The target is a transposase IS701-like DDE domain-containing protein from Bacillota.

Target sequence: MLQHNSLSEQYQNQLSFLFSTLKIAQLLRKAGIRKTYGVSSFAVFQIIFQLVFQGRNLFRILESKRGETLPGKDDIYRFLNESCYNWRRFYQLLSLNVVARLENLTSAHRVRVFIVDDSVMGRERSKKVELLARIYDHVSGRFIRGYNLLTLGWSDGYSFAPIDFTLMSSAKDKNRLCEMRQDLDKRTVGYKRRMESMIRKPDAVIQMLERALKAGFSADYVLMDSWFTHAPLLQKLMDKGLHVI

Starting minibinder: PITIRERLRRYRRAKRRFFDLVDDDDDDDDSDVLFVVLFHAGWLIYVLTGGGDDEDLRDFFSRFLNDD

Predicted complex (target, then binder):
Amino acid sequence: MLQHNSLSEQYQNQLSFLFSTLKIAQLLRKAGIRKTYGVSSFAVFQIIFQLVFQGRNLFRILESKRGETLPGKDDIYRFLNESCYNWRRFYQLLSLNVVARLENLTSAHRVRVFIVDDSVMGRERSKKVELLARIYDHVSGRFIRGYNLLTLGWSDGYSFAPIDFTLMSSAKDKNRLCEMRQDLDKRTVGYKRRMESMIRKPDAVIQMLERALKAGFSADYVLMDSWFTHAPLLQKLMDKGLHVI
Amino acid sequence: PITIRERLRRYRRAKRRFFDLVDDDDDDDDSDVLFVVLFHAGWLIYVLTGGGDDEDLRDFFSRFLNDD
Repeated sequence: MLQHNSLSEQYQNQLSFLFSTLKIAQLLRKAGIRKTYGVSSFAVFQIIFQLVFQGRNLFRILESKRGETLPGKDDIYRFLNESCYNWRRFYQLLSLNVVARLENLTSAHRVRVFIVDDSVMGRERSKKVELLARIYDHVSGRFIRGYNLLTLGWSDGYSFAPIDFTLMSSAKDKNRLCEMRQDLDKRTVGYKRRMESMIRKPDAVIQMLERALKAGFSADYVLMDSWFTHAPLLQKLMDKGLHVI
Repeated sequence: PITIRERLRRYRRAKRRFFDLVDDDDDDDDSDVLFVVLFHAGWLIYVLTGGGDDEDLRDFFSRFLNDD
């Protein structure tokens, strides 16, 4: 086990400094990601972040003897499955802070662009995961099992900063291999995210751009892959004052 | 200077590597959203520290946290 060396005092101090600089604990609270009892949501987020970026399998560690010295498996499991945690809001707030810092460092003359990225998140080894979909993978030229990860980014020509995302199943019933869970509270952001995963990809792109403009992000153009560009989407973007390139 | 097209290519590769590393045969759908958030938070940190030339987020954090 390499856990001891990867979680040394130096390692934790450097990570704590980065999270303090980005105000991660405050952003978690603003997004409603907090716990009444037990280990704080900030502490759990830090632990998960560290383990994942060390290349460790989170669930295997939680079941090992080392997991007994971490926050309890039940606390972490409840954190992972809480449908009320607004991860999109957390990420929006984080990316707003990052883009603001990047804009302070860049020339006012640089052209700024929104960038739409459509990638595949494969789950080929899974058969029963919620909303698993048959997704066309443009790289391999074949259908795979998984999700589309739509990402809206921002760039000033030097940096690329992702600012929003939508994890997509499919809008077509025949391509949704597994159903949405039926026991979710419809008022939660977790339920709403699942409903969003079943809309059309062009509509999800429009929603991400609308959210970004409302949040205060700005850009002169939208850059996207040619297979996304079709007349109805282009018209909706032009109606919002955005030029597609 | 590196073009935005090259930065997108690096972002896409880092994203593929990250999700390959966290891919699991567990059927817990809620964790996928958190892993998306974790990757993108890590990428934003990477951007702010000026490390856009690194090949892998694990290598980025290892280099950043090492004493060497």

All structures and binding outcomes here are computed predictions, with no experiment behind them.

## Mutant 1: D32Y/W43M

Taken as a pair, D32Y/W43M appears binding-neutral in the prediction. Binder D32 gives up a salt bridge to target R123, while the tyrosine lies against R123, Y147 and L167. M43 still touches target P162 but lacks the tryptophan's hydrogen bond to the F160 backbone. New packing may offset the lost polar bonds. The starting design remains the parent.

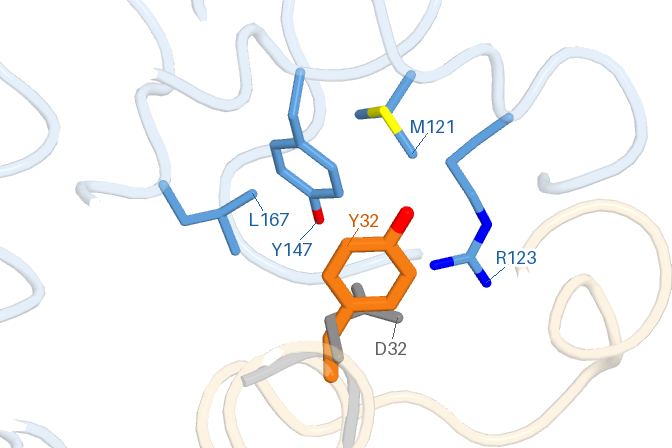
D32Y beside target M121, R123, Y147 and L167, with the old side chain gray, the new one orange and target residues blue. These views use one predicted model apiece and draw its polar contacts as dashes; the text goes by what most predictions agree on, which may be fewer bonds.

## Mutant 2: R7E/V47T

The predicted affinity of R7E/V47T, set against the parent, comes out even. In helix 1, glutamate loses the arginine's hydrogen bond to the backbone of target Y158 and rests on S159 and F160. In helix 2, threonine only grazes target L102, where valine packed. Neither original contact seems decisive.

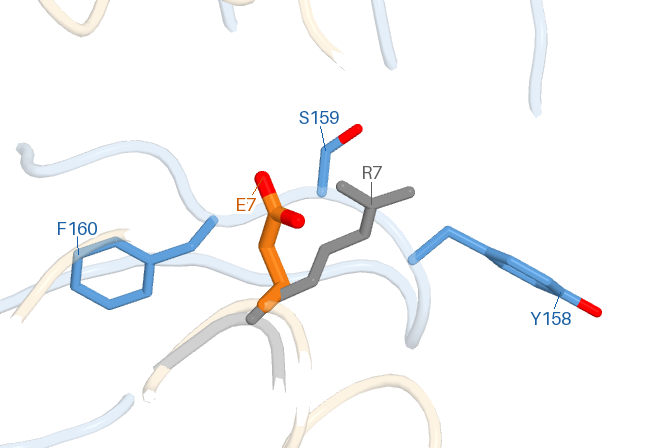
R7E with target Y158, S159 and F160.

## Mutant 3: K15Q/L44I

Given K15Q/L44I, the mutant is expected to equal the parent in binding. Glutamine keeps the hydrogen bond to target S119 but, being uncharged, loses the salt bridge to D117. Isoleucine stays on target L94 and V98, trading Y91, S95 and A161 for L22.

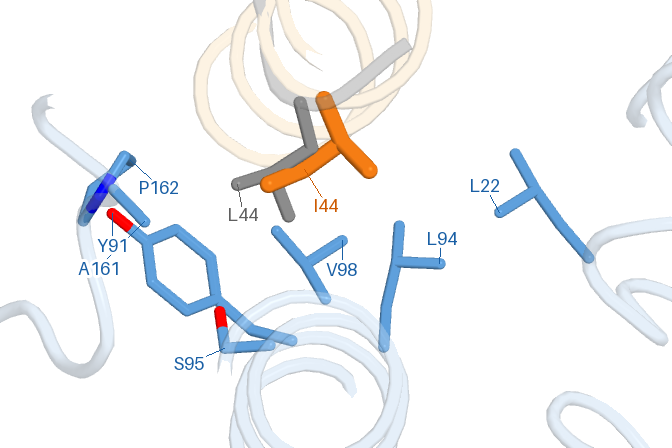
L44I among target L22, Y91, L94, S95, V98 and A161.

## Mutant 4: R12K/D28V/V37Y/L48F

Taken together, R12K/D28V/V37Y/L48F appears to leave modelled binding unchanged. Lysine preserves the salt bridge to target D117, and V28 in the binder's loop finds target F59. Y37 keeps target W87 and F165 while swapping F90 for R88 and Y91, and F48 swaps target V98 for T21. The larger rings seem to fit without adding a net benefit.

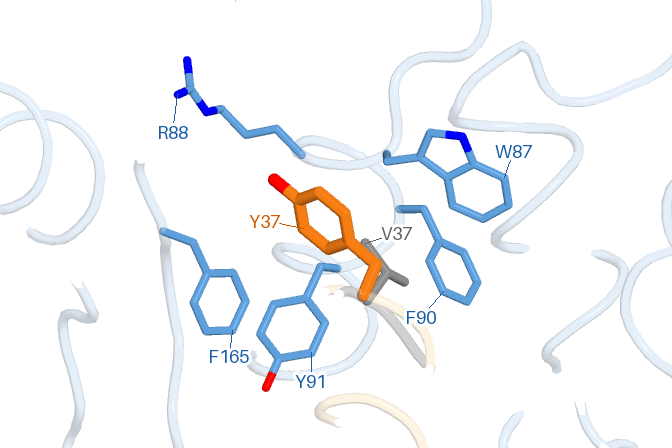
V37Y with target W87, R88, F90, Y91 and F165.

## Mutant 5: F35V/R58H

In computed affinity, F35V/R58H finishes level with the parent. Binder F35 rests on target V52 and binder R58 on target F53, and neither replacement holds a lasting contact. Gains elsewhere, including binder L38 against target I48, may compensate.

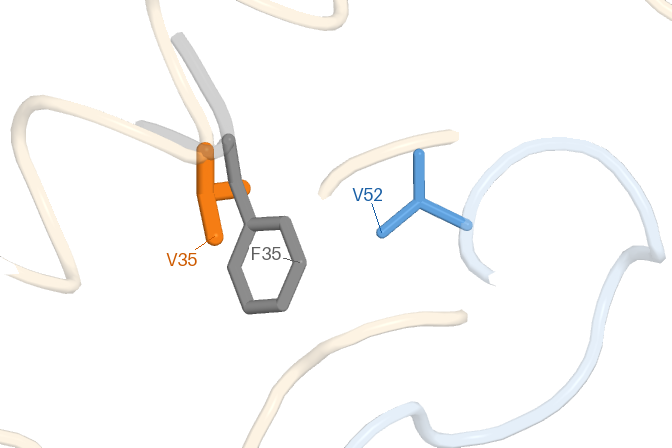
F35V next to target V52.

## Mutant 6: D29Y/D67S

With D29Y/D67S, the mutant is expected to surpass the parent in binding. Binder D29, at the start of helix 2, hydrogen-bonds to target Y147 but sits close to the equally negative E130. Tyrosine removes that charge, packs against target E130, L131, Y147, L167, R193 and R194, and hydrogen-bonds to the L167 backbone.

Position 67 in the binder's tail makes no stable contact either way, so Y29 is the likelier cause, though it is not tested alone. The nearby like charge also disappears in mutants 3 and 5 without a gain, which suggests the added packing matters. Both changes carry into the new parent.

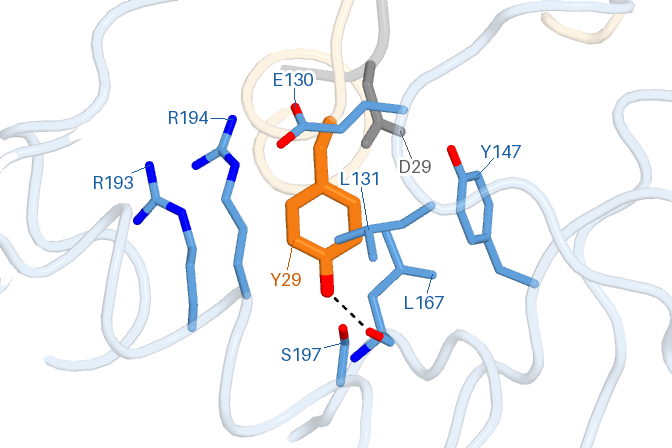
D29Y among target E130, L131, Y147, L167, R193 and R194.

## Mutant 7: K15R/D28S/V36T/T49Y

Taken as a set, K15R/D28S/V36T/T49Y is predicted to favor binding. R15 retains the lysine's bonds to target D117 and S119, and T36 sits on target L149 and F165 as valine did. S28 turns a packing contact with target N81 into a hydrogen bond. Where T49 hardly reached target L18, the longer tyrosine packs against it and hydrogen-bonds to R101.

The new bonds from binder positions 28 and 49 are plausible contributors, but no change is isolated. All four carry forward, and this mutant becomes the parent.

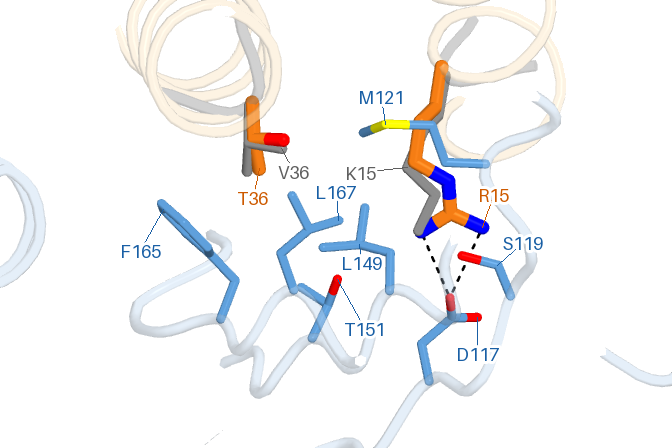
K15R and V36T with target D117, S119, L149 and F165.

## Mutant 8: Y11R/F35H/L38I/L44F

The predicted affinity of Y11R/F35H/L38I/L44F comes out far behind the parent's. Binder F35 now nestles among target V52, L58, F59 and L80, and the more polar histidine keeps only F59. R11 still touches target F160 and P162, but brings a charge to that nonpolar surface. I38 trades target V52 for I48 and F53, while F44 keeps the leucine's partners and adds target P162.

Lost hydrophobic packing, a partly buried charge or crowding by the ring at 44 could each contribute. F35V was tolerated in an earlier parent, so blaming position 35 alone would be unsafe. The changes are dropped.

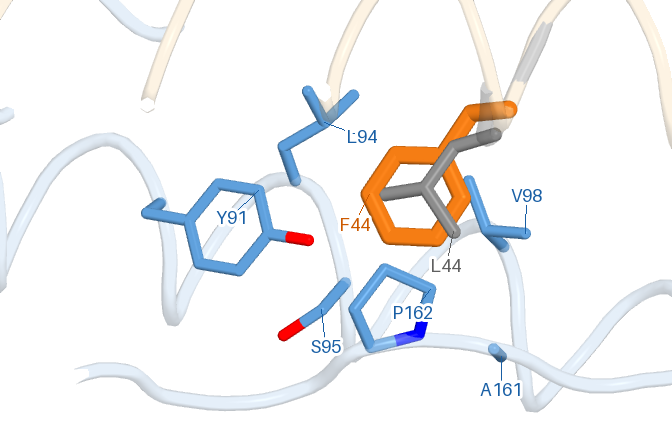
L44F among target Y91, L94, S95, V98, A161 and P162.

## Mutant 9: H40D/L65I

Given H40D/L65I, binding is expected to match the parent's. Aspartate keeps the histidine's contacts with target Y91 and P162 and adds a hydrogen bond to Y91, perhaps offset by the cost of taking a carboxylate out of water. In the tail, I65 holds target Q50 and shifts from the target's Y11 and F53 to L15 and Q54.

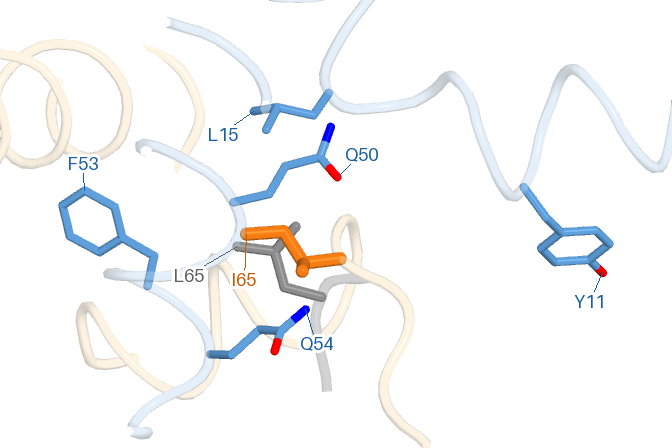
L65I with target Y11, L15, Q50, F53 and Q54.

## Mutant 10: R58F/L65I

As a pair, R58F/L65I appears neutral for predicted binding. R58 in helix 3 has no lasting partner in this parent, whereas phenylalanine reaches target F53. I65 again leaves target Y11 for Q54, this time keeping F53. More packing on F53, already covered by binder F18 and F61, seems to add little.

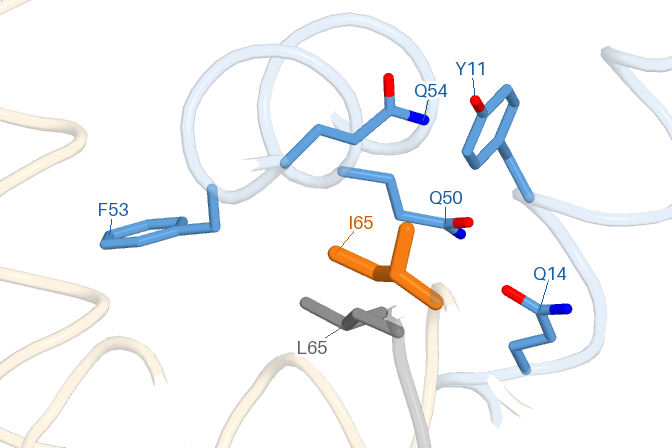
L65I beside target Y11, Q14, Q50, F53 and Q54.

## Mutant 11: I4L/V22D/D32V/L38V

Set against the parent, the modelled affinity of I4L/V22D/D32V/L38V is about the same. L4 stays on target I115 and S155, and binder position 22 only brushes the surface before and after. V32 exchanges the salt bridge to target R123 for packing on L167, so that bridge again looks replaceable. The smaller V38 still reaches target F45 and F49.

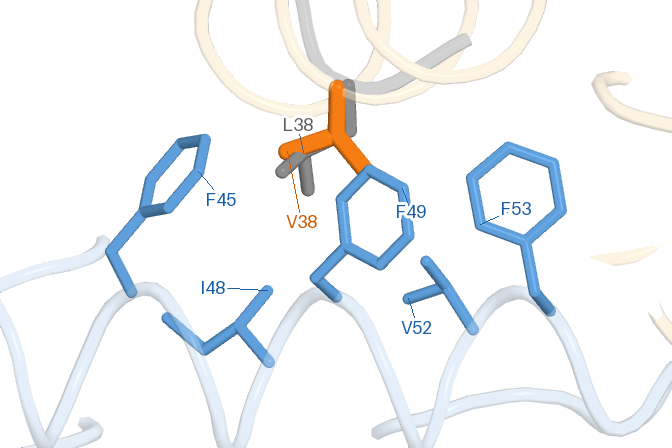
L38V among target F45, I48, F49, V52 and F53.

## Mutant 12: F19L/L34F

Carrying F19L/L34F, the mutant is expected to bind as well as the parent. Shrinking binder residue 19 keeps target M121 but loses L149. Enlarging residue 34 adds target F45 and I48 to the existing F79, L80 and W87. The gain and loss may cancel, or both sites may simply accept either hydrophobic side chain.

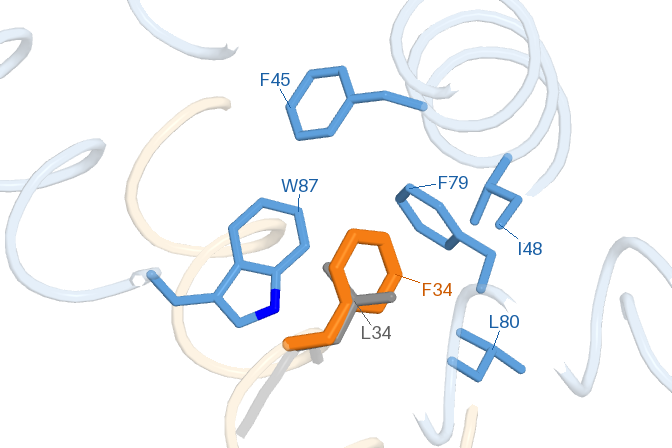
L34F with target F45, I48, F79, L80 and W87.

## Mutant 13: H40D/S62R

Taken together, H40D/S62R appears neither to help nor to hurt computed binding. D40 again adds a hydrogen bond to target Y91, and binder position 62 engages nothing consistently as serine or arginine. Alongside mutant 9, this suggests that an extra hydrogen bond need not improve an interface.

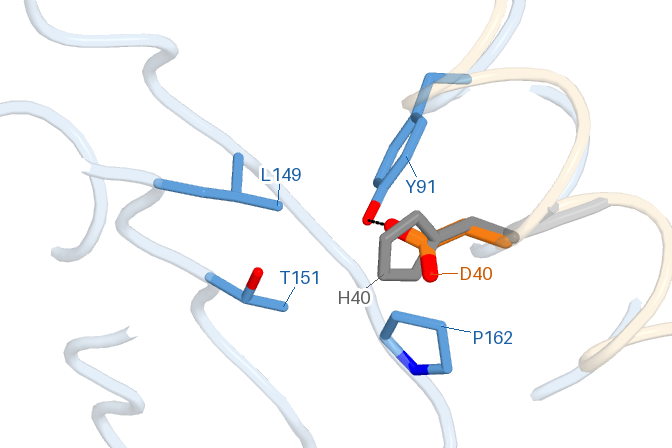
H40D near target Y91, L149, T151 and P162.

## Mutant 14: F64Y/D68S

The predicted affinity of F64Y/D68S comes out on a par with the parent's. Tyrosine lies on target Q14 and L18 just as phenylalanine does, and its hydroxyl gains no bond to the target. The binder's last residue, 68, has no settled contact in either form.

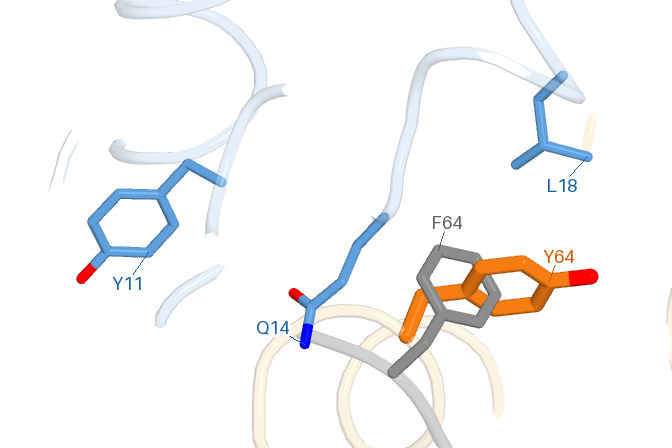
F64Y beside target Y11, Q14 and L18.

## Mutant 15: D25I/T36S/F64Y/L65M

Given D25I/T36S/F64Y/L65M, the mutant is expected to tie with the parent. Binder position 25 stays at the fringe, near target R125. S36, lacking threonine's methyl group, loses target L149, and M65 loses target Y11. Y64 adds packing and a backbone-to-backbone hydrogen bond with target L15, which may balance those losses.

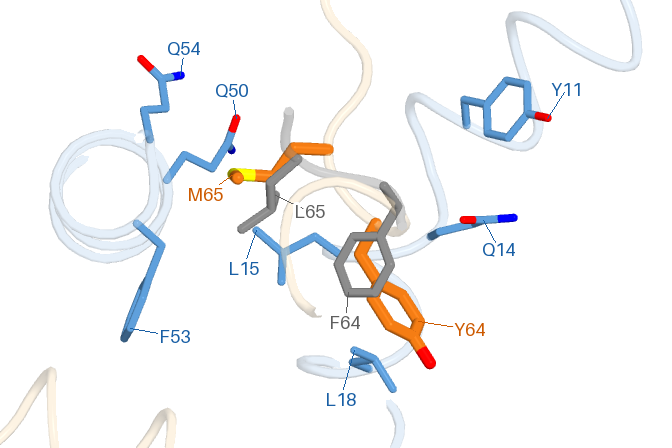
F64Y and L65M with target Y11, Q14, L15, L18, Q50 and F53.

## Mutant 16: F18I/D27Y/S28N/L34I

As a group, F18I/D27Y/S28N/L34I is predicted to be binding-neutral. I18 loses the ring's contacts with target V52 and F53. Y27 gives up target F59 and a salt bridge to R123 in return for L80. N28 preserves the hydrogen bond to target N81, and I34 keeps the leucine's partners. The contacts do not clearly explain why the losses cost so little.

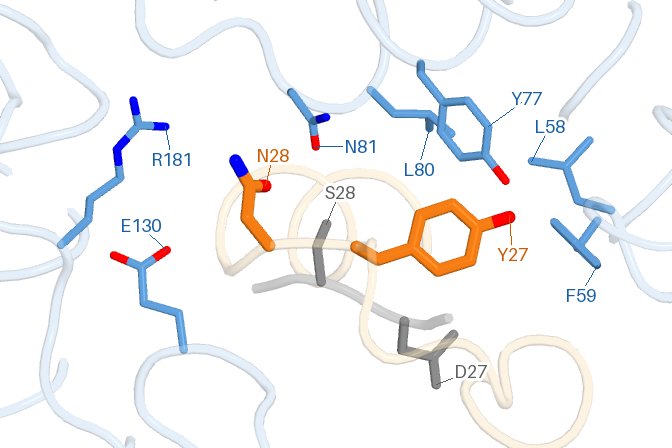
D27Y and S28N near target F59, L80 and N81.

## Mutant 17: R12K/S67Y

The computed affinity of R12K/S67Y, compared with the parent, comes out even. As in mutant 4, lysine maintains the salt bridge to target D117, so either positive side chain seems to serve. Y67 reaches target Q54 where serine had no regular partner, but this contact may be too peripheral to matter.

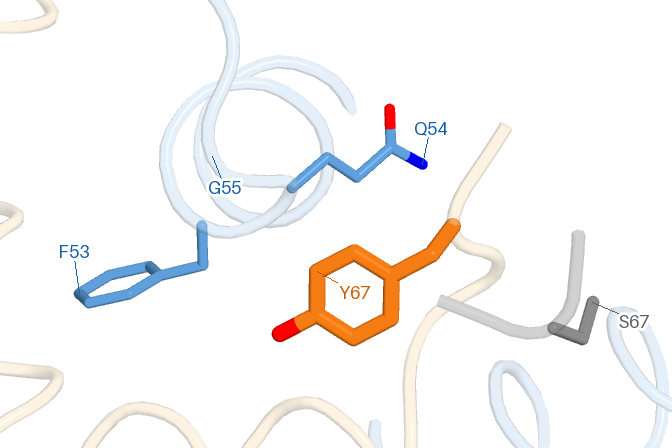
S67Y with target F53, Q54 and G55, the old binder laid onto the new pose.

## What the predictions favor

The best design is mutant 7, which carries K15R/D28S/D29Y/V36T/T49Y/D67S and is predicted to bind better than the start, with a confidently modelled interface.

Final sequence: PITIRERLRRYRRARRRFFDLVDDDDDSYDSDVLFTVLFHAGWLIYVLYGGGDDEDLRDFFSRFLNSD

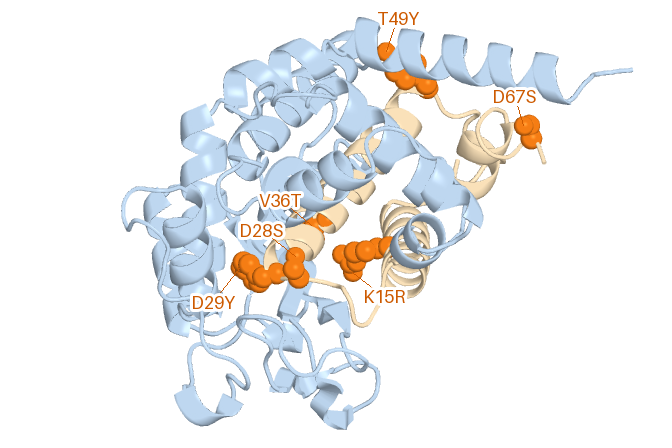
The whole final complex, with the target pale blue, the binder pale orange and side chains that differ from the start as orange spheres.

The predictions favor a largely hydrophobic helix 2. Binder L34, F35, V37 and L38 cover a surface rich in target aromatics, including F45, F49, F59, F79 and W87, while L44, I45 and L48 meet target L22, L94 and V98. Positions 34, 37 and 38 tolerate some variation in size. Each improvement includes a tyrosine at an end of this helix that both packs and hydrogen-bonds: Y29 by target Y147 and L167, and Y49 by target L18 and R101. Both arrive with other changes, so their credit is inferred.

On helix 1, the favored design places L8 and Y11 against target F160 and positive side chains at 12 and 15 by target D117, although glutamine at 15 is tolerated in an earlier parent. In the following loop, serine or asparagine at 28 can hydrogen-bond to target N81. Extra contacts from binder positions 58, 64 and 67 bring no predicted gain.

The predictions argue for a large, uncharged side chain over aspartate at 29, next to target E130. Above all, they argue against combining a charge at binder 11 and a polar ring at 35 with reshaped side chains at 38 and 44, though which of these does the damage is unresolved.